The target was a Rap1a immunity protein domain-containing protein from Kiloniella.

Target sequence: MIKKFVIIVTFMLLGTSYSSAFPTQGDLIYDTCKSGKQVAERVYLKDELLTMPGNFLAAKKGIYCAGYIMAAEDDLREKGIICLPPHSSKASINAVIDYFEKHPELQKENARVAVDAAIKAKFPCP

Starting minibinder sequence: MSPEEEEAETRRRLKRAARRLRELSRELKEMMRGDIDVAEAQEIAAEIEALFAEIEELKRELA

Predicted structure:
């Protein structure tokens, strides 16, 4: 029993090349989404995606963040918990980041619990 | 092929790889500023990593 649990936990941690592994706290997904947003804004203006240390890693974090939020939105929509109007992935990412900044206590929660709270606040059903 | 011709071909391959890398970097950057198609973005990132590996191999051939 203990050996199986340790193996499973070790595999989950070794399965990623950056701190976007799971299960994660809200602070990890918040930092992941912020890294992607900040580098997207900097790289667009300076065209330095591949020449600055860490810029490509931060870009991969942004891709992970987008996928994480899209999966959460799809799940909540399918369950009837939220109502999704047409919207951009940039809008969803910004809404999640803004919600974490207004509710910093969410950084201590399970990552999906925190992201779900942000999405529910942004996309309520009438 | 002479050593000089082999070196010239390797340098041409490096130039093509660098050009492709810049093209993909621009595409990924634009997606990150707007609507991210996650599947496409993941494919672009994987090709960038493959190009990094190719560039490192070509640099070893020049050493």
């Amino acid at each position: 029993m203990i050996k199986k649990f340790v193996i499973i936990v070790t595999f989950m941690l070794l399965g990623t090349s950056y701190s976007s592994a799971f299960p994660t706290q809200g602070d990890l997904i918040y930092d992941t989404c912020k890294s992607g947003k900040q580098v997207a804004e900097r790289v667009y203006l300076k065209d330095e995606l591949l020449t600055m240390p860490g810029n490509f890693l931060a870009a991969k974090k942004g891709i992970y963040c987008a996928g994480y939020i899209m999966a959460a939105e799809d799940d909540l929509r399918e369950k009837g918990i939220i109502c999704l109007p047409p919207h951009s992935s940039k809008a969803s990412i910004n809404a999640v980041i803004d919600y974490f900044e207004k509710h910093p206590e969410l950084q201590k929660e399970n990552a999906r619990v925190a992201v779900d709270a942000a999405i529910k606040a942004k996309f309520p059903c009438p | 092929m002479s050593p000089e011709e082999e070196e010239a071909e390797t340098r041409r391959r490096l130039k093509r790889a660098a050009r492709r890398l810049r093209e993909l970097s621009r595409e990924l950057k634009e997606m990150m500023r707007g609507d991210i198609d996650v599947a496409e973005a993941q494919e672009i990132a994987a090709e960038i990593e493959a190009l990094f590996a190719e560039i490192e191999e070509l640099k070893r051939e020049l050493a």

All structures and binding effects described here came from computation, not measurement.

Once D35N was introduced into the loop between the binder's helices, the predicted interaction with the target persisted essentially unaltered. Asp35 had rested against target Ser88 and hydrogen-bonded to the backbone and side chain of Ser89. Asparagine kept the bonding but not the Ser88 contact, while binder Arg22 gained a contact with target Asp47. The negative charge appeared dispensable, but with nothing gained, the starting design remained the parent sequence.

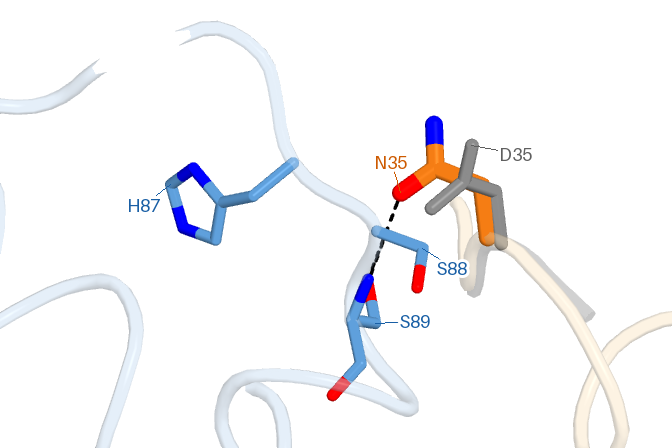
D35N beside target His87, Ser88 and Ser89, with the old side chain in gray, the new one in orange and target residues in blue. Throughout, dashed lines are the polar contacts of just the one model drawn; the discussion ignores those that don't recur across predictions.

D35L, at the same loop position, registered as a predicted regression from the parent sequence. Leucine's side chain cannot hydrogen-bond to target Ser89, and the variant could not be placed reliably. Together with the asparagine result, this suggested that the site called for a polar group.

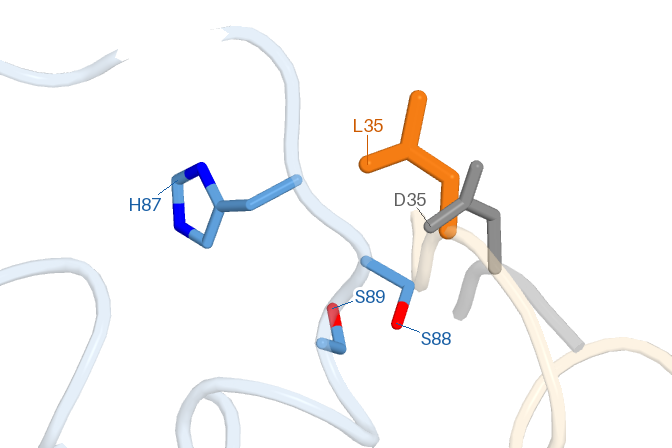
D35L with target His87, Ser88 and Ser89.

The L28I variant, altered in the first helix, was predicted to bind less avidly than the parent sequence. Leu28 had packed against target Ile63, whereas isoleucine only grazed Ile63 and Ala59. Binder Met32 gained a contact with target Val39, but binder Ser25, Lys29 and Arg33 lost theirs with target Leu49, Tyr44 and Ala40, respectively. Moving the branch closer to the backbone probably spoiled the fit.

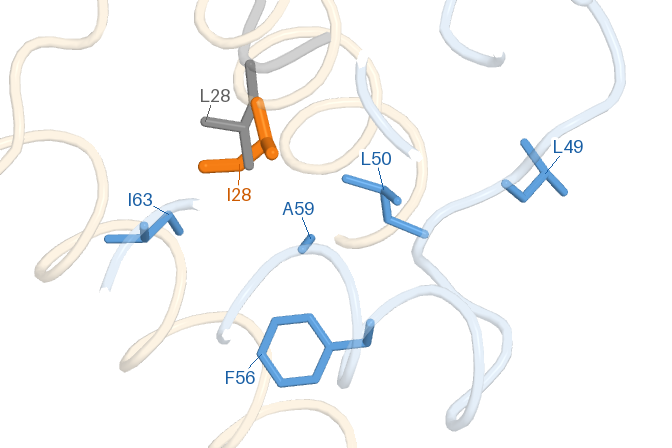
L28I among target Leu49, Leu50, Phe56, Ala59 and Ile63.

After I48F, in the second helix, the binder was predicted to bind far more loosely. Ile48 had lain against target Phe56. Aromatic rings often pair well, but this variant found no dependable binding geometry, perhaps because the space beside Phe56 could not take a rigid ring.

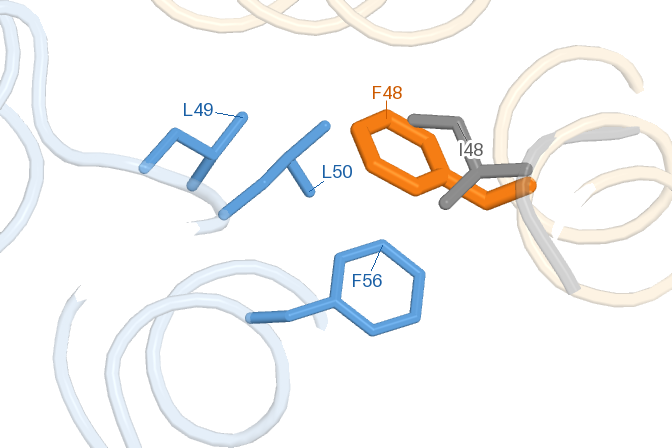
I48F laid onto the parent's pose, near target Leu49, Leu50 and Phe56.

Checked computationally, L28M looked like a step down for the binder. Methionine met target Ile63 just as leucine had, so the contacts did not explain the decline. One possibility was that the flexible, unbranched chain filled this spot less snugly.

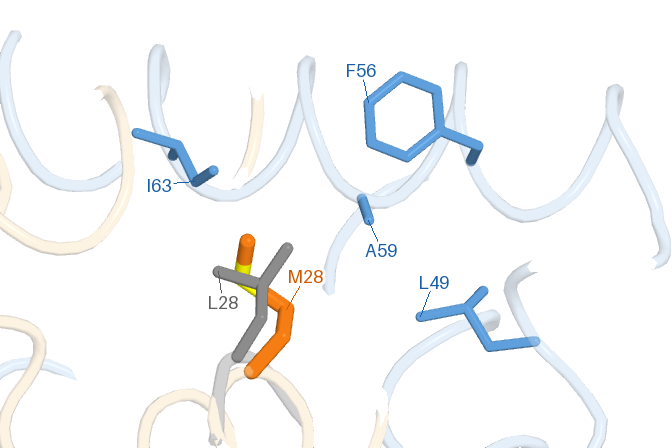
L28M with target Leu49, Phe56, Ala59 and Ile63.

The E49V variant was expected to lose affinity for the target. From the second helix, Glu49 had both leaned on target Phe56 and formed a salt bridge with Lys60. Valine offers neither glutamate's reach nor its charge, a plausible reason for the loss, although the variant's own contacts were uncertain.

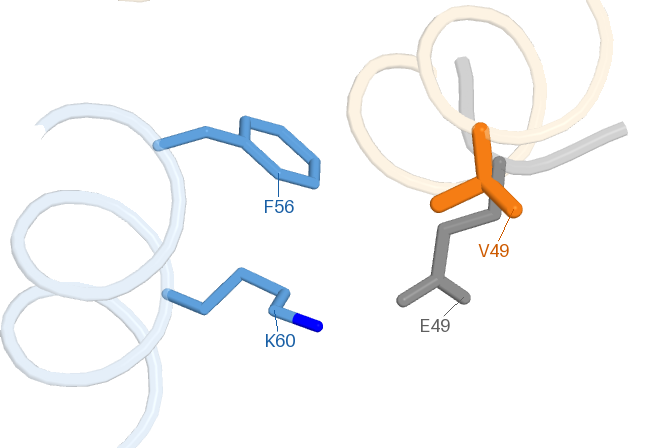
E49V beside target Phe56 and Lys60.

Once L28Y was introduced, the modelled interaction weakened sharply. The leucine contact with target Ile63 gave way to an arrangement too uncertain to interpret. Tyrosine's bulky, hydroxyl-bearing ring was probably a poor match for a nonpolar site where even residues of leucine's size had fallen short.

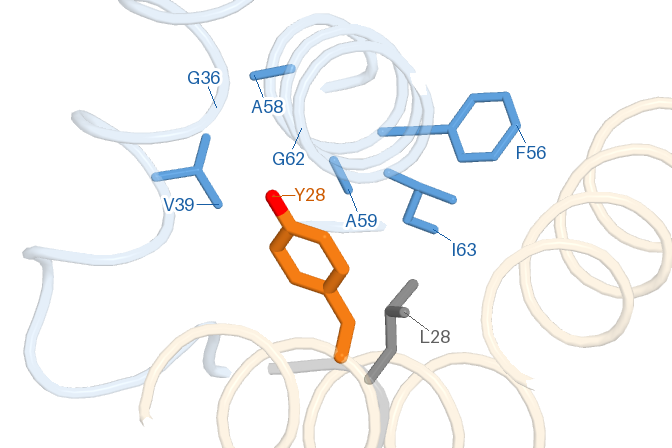
L28Y amid target residues including Val39, Phe56, Ala59 and Ile63.

V38Y, near the start of the second helix, marked a step back from the parent sequence in predicted binding. Val38 had nestled against target Ala66, Gly67 and Met70. Tyrosine traded Ala66 for Ile63, while binder Met32 lost target Gly36 and binder Arg33 lost target Ala40. Alanine and glycine let a partner helix come close, and the larger ring may have disturbed that approach.

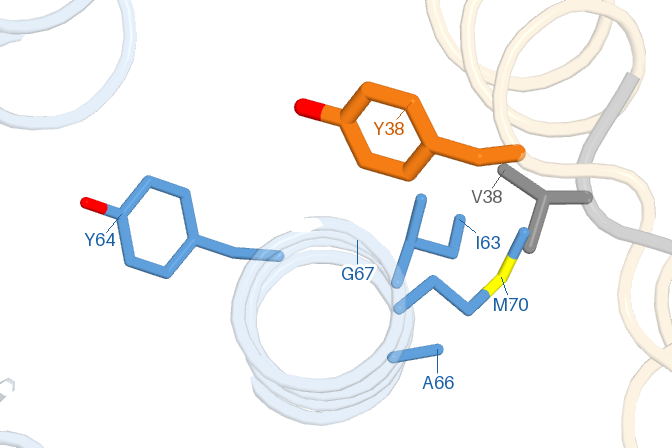
V38Y against target Ile63, Tyr64, Ala66, Gly67 and Met70.

The I36H variant was predicted to bind far less avidly than the parent sequence. In the binder's loop, Ile36 had touched target Ala66 and Ser89 while its backbone hydrogen-bonded to Ser89. No trustworthy placement emerged with histidine. Its polar ring probably could not replace the aliphatic packing, which may also have held the backbone in position.

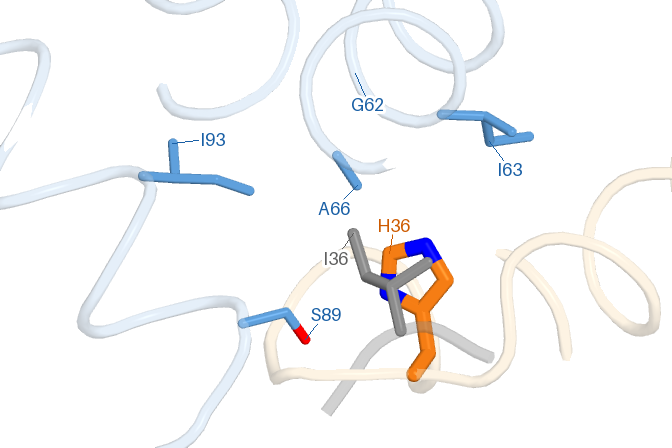
I36H laid onto the parent's pose, with target Gly62, Ile63, Ala66, Ser89 and Ile93.

After I48Y, the binder's computed hold on the target was much looser. Where isoleucine had met target Phe56, tyrosine yielded no well-defined fit. Since phenylalanine had fared similarly, the ring was a likelier cause than the hydroxyl group.

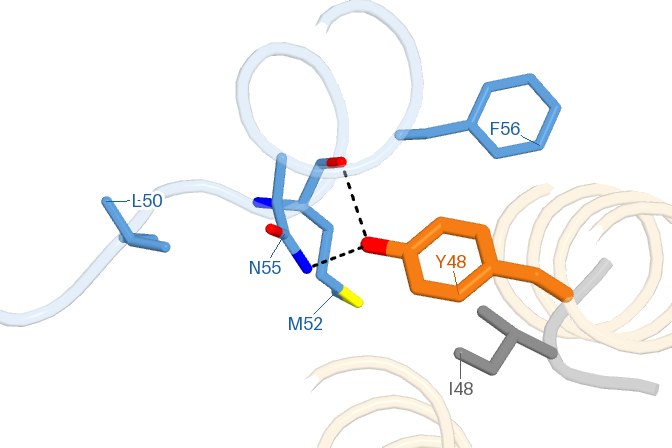
I48Y near target Leu50, Met52, Asn55 and Phe56.

In the calculations, I48M looked like an upgrade. Methionine preserved the contact with target Phe56, and the differences appeared along the binder's first helix. Leu21 moved from target Leu50 to Thr51, binder Leu28 reached target Leu50, and binder Lys29 gained a hydrogen bond to the backbone of target Val43 while leaving Tyr44. Binder Ser25 lost its contact with target Leu49. A pliable chain at position 48 may have let the surfaces settle together differently, and this variant became the parent sequence.

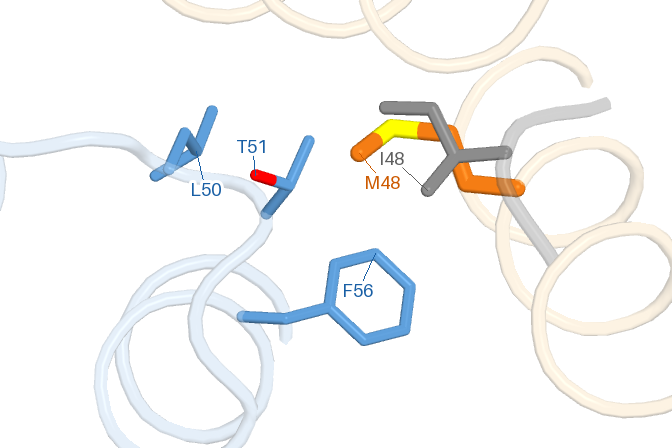
I48M with target Leu50, Thr51 and Phe56.

The E49L variant, built on this new parent, was expected to lose a great deal of affinity. Leucine still touched target Phe56, but the salt bridge to Lys60 disappeared, as did the bond from binder Lys29 to the backbone of target Val43. As with valine, the result suggested that nonpolar surface was no substitute for the charge pair.

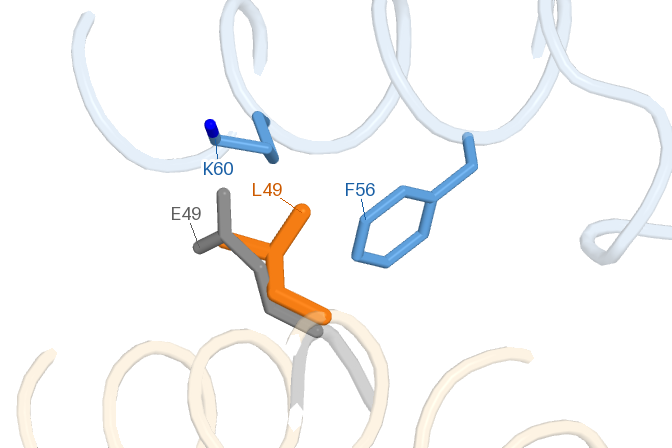
E49L beside target Phe56 and Lys60.

Once S25L was introduced into the first helix, the predicted interaction weakened greatly. In the parent, Ser25 had only brushed target Leu50 and Thr51, yet a larger hydrophobic residue left the binder without a convincing placement. Light contact did not necessarily mean spare room, and leucine may have crowded the target helix.

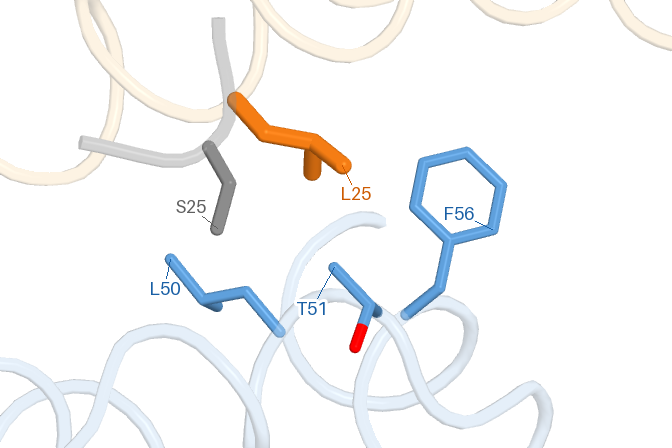
S25L near target Leu50, Thr51 and Phe56.

A41V, in the second helix, amounted to a large predicted regression from the parent sequence. The methyl group of Ala41 had sat directly against target Ile63. The complex was poorly defined with valine, whose branched side chain was probably too wide here and is also less favorable in a helix.

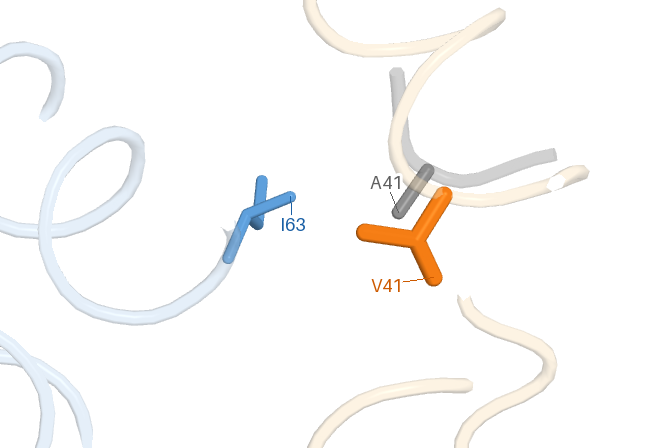
A41V opposite target Ile63.

The A41W variant was expected to bind much less avidly than the parent sequence. The compact contact with target Ile63 was again replaced by an uncertain arrangement. With both a modest and a large increase in size faring so poorly, tight clearance was the simplest inference.

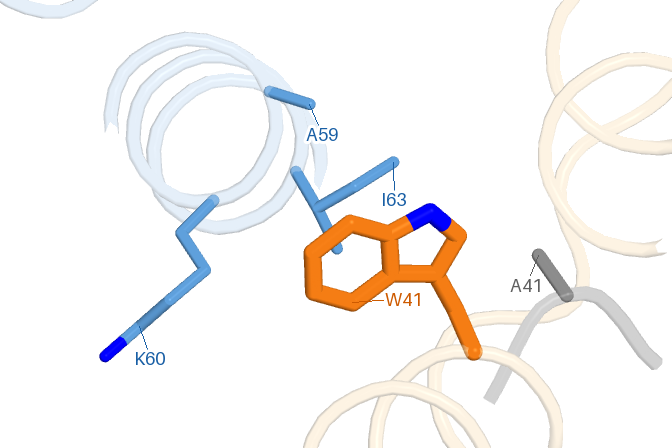
A41W with target Ala59, Lys60 and Ile63.

After K29H, in the first helix, the binder was predicted to bind far more tightly. Lys29 had touched target Val43, bonded to its backbone and formed a salt bridge with Asp47. Histidine instead hydrogen-bonded to the backbone of target Val39, Ala40 and Arg42, and lay against Ala40, Leu49 and Leu50.

Nearby, binder Ser25 gained hydrogen bonds to the backbone of target Asp47 and Leu50, and binder Arg22 met target Glu48, although binder Arg33 left target Tyr44. The compact imidazole ring apparently suited a niche that combined exposed backbone with nonpolar walls, outweighing the lost salt bridge. K29H joined I48M in the parent sequence.

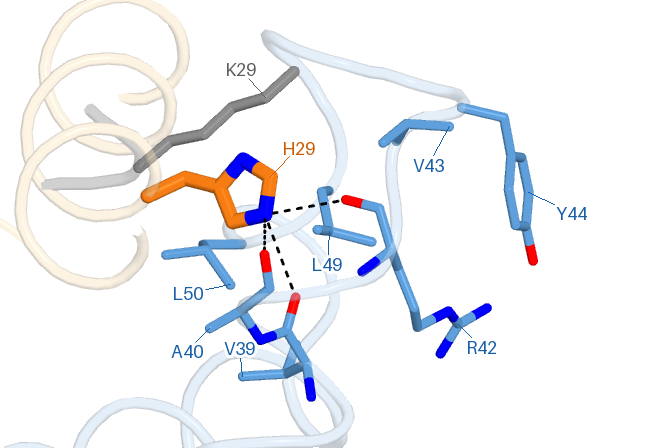
K29H among target Val39, Ala40, Arg42, Val43, Tyr44, Leu49 and Leu50.

When modelled, R26F looked like an even exchange. Phenylalanine retained this first-helix position's contact with target Asp47 but gave up the salt bridge, and the backbone hydrogen bond between binder Gly34 and target Lys90 also disappeared. Neither interaction seemed decisive, unless the ring compensated for them. The parent sequence kept Arg26.

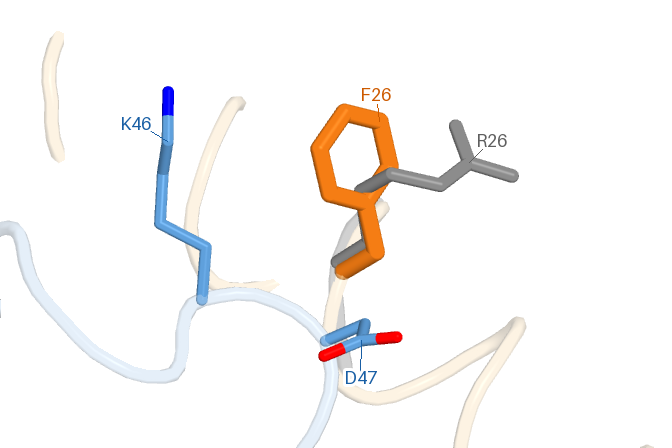
R26F beside target Lys46 and Asp47.

The G34L variant was expected to lose affinity. In the loop, leucine gave up glycine's backbone bond to target Lys90 and merely skimmed Ser88, Ser89 and Lys90. Binder Arg22 also lost target Glu48, while target Asp47 lost its backbone bond with binder Ser25 and its packing with binder Arg26. Because R26F had shed the Lys90 bond without evident cost, a wider shift caused by losing glycine's backbone freedom seemed the better explanation. The change was not retained.

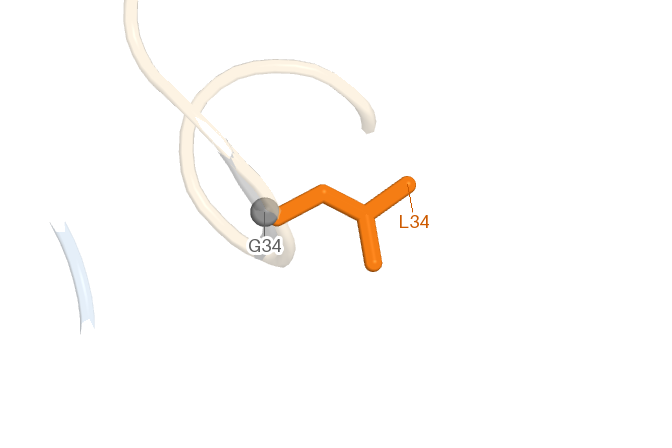
G34L in the binder, with no target residue close enough to be drawn.

The best design overall carried I48M and K29H. It was predicted to bind far better than the starting design, and its interface was modelled with confidence.

Final sequence: MSPEEEEAETRRRLKRAARRLRELSRELHEMMRGDIDVAEAQEIAAEMEALFAEIEELKRELA

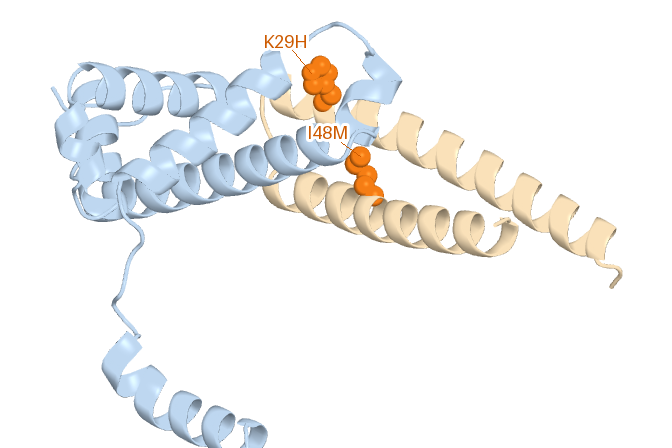
The whole final complex, with the target in pale blue, the binder in pale orange and the side chains changed by I48M and K29H as orange spheres.

The predictions favored a binder that fitted closely around the target's nonpolar Leu50, Phe56 and Ile63. On the binder, this meant leucine at position 28, a small alanine at 41 and a flexible methionine at 48, with aliphatic Ile36 and Val38 covering the area around target Ala66. Binder Leu21, Met32, Ala45 and Phe52 added further packing but were never varied.

Around that core, the predictions favored polar groups directed at the target's backbone: histidine at binder position 29, a small serine at 25, and aspartate or asparagine at 35. They also favored glycine at 34 in the loop and glutamate at 49 opposite target Lys60, while position 26 tolerated either arginine or phenylalanine. They argued against aromatic rings at 28, 38 and 48, even conservative replacements at 28, added bulk at 25, 34 and 41, histidine at 36, and nonpolar substitutes at 35 and 49.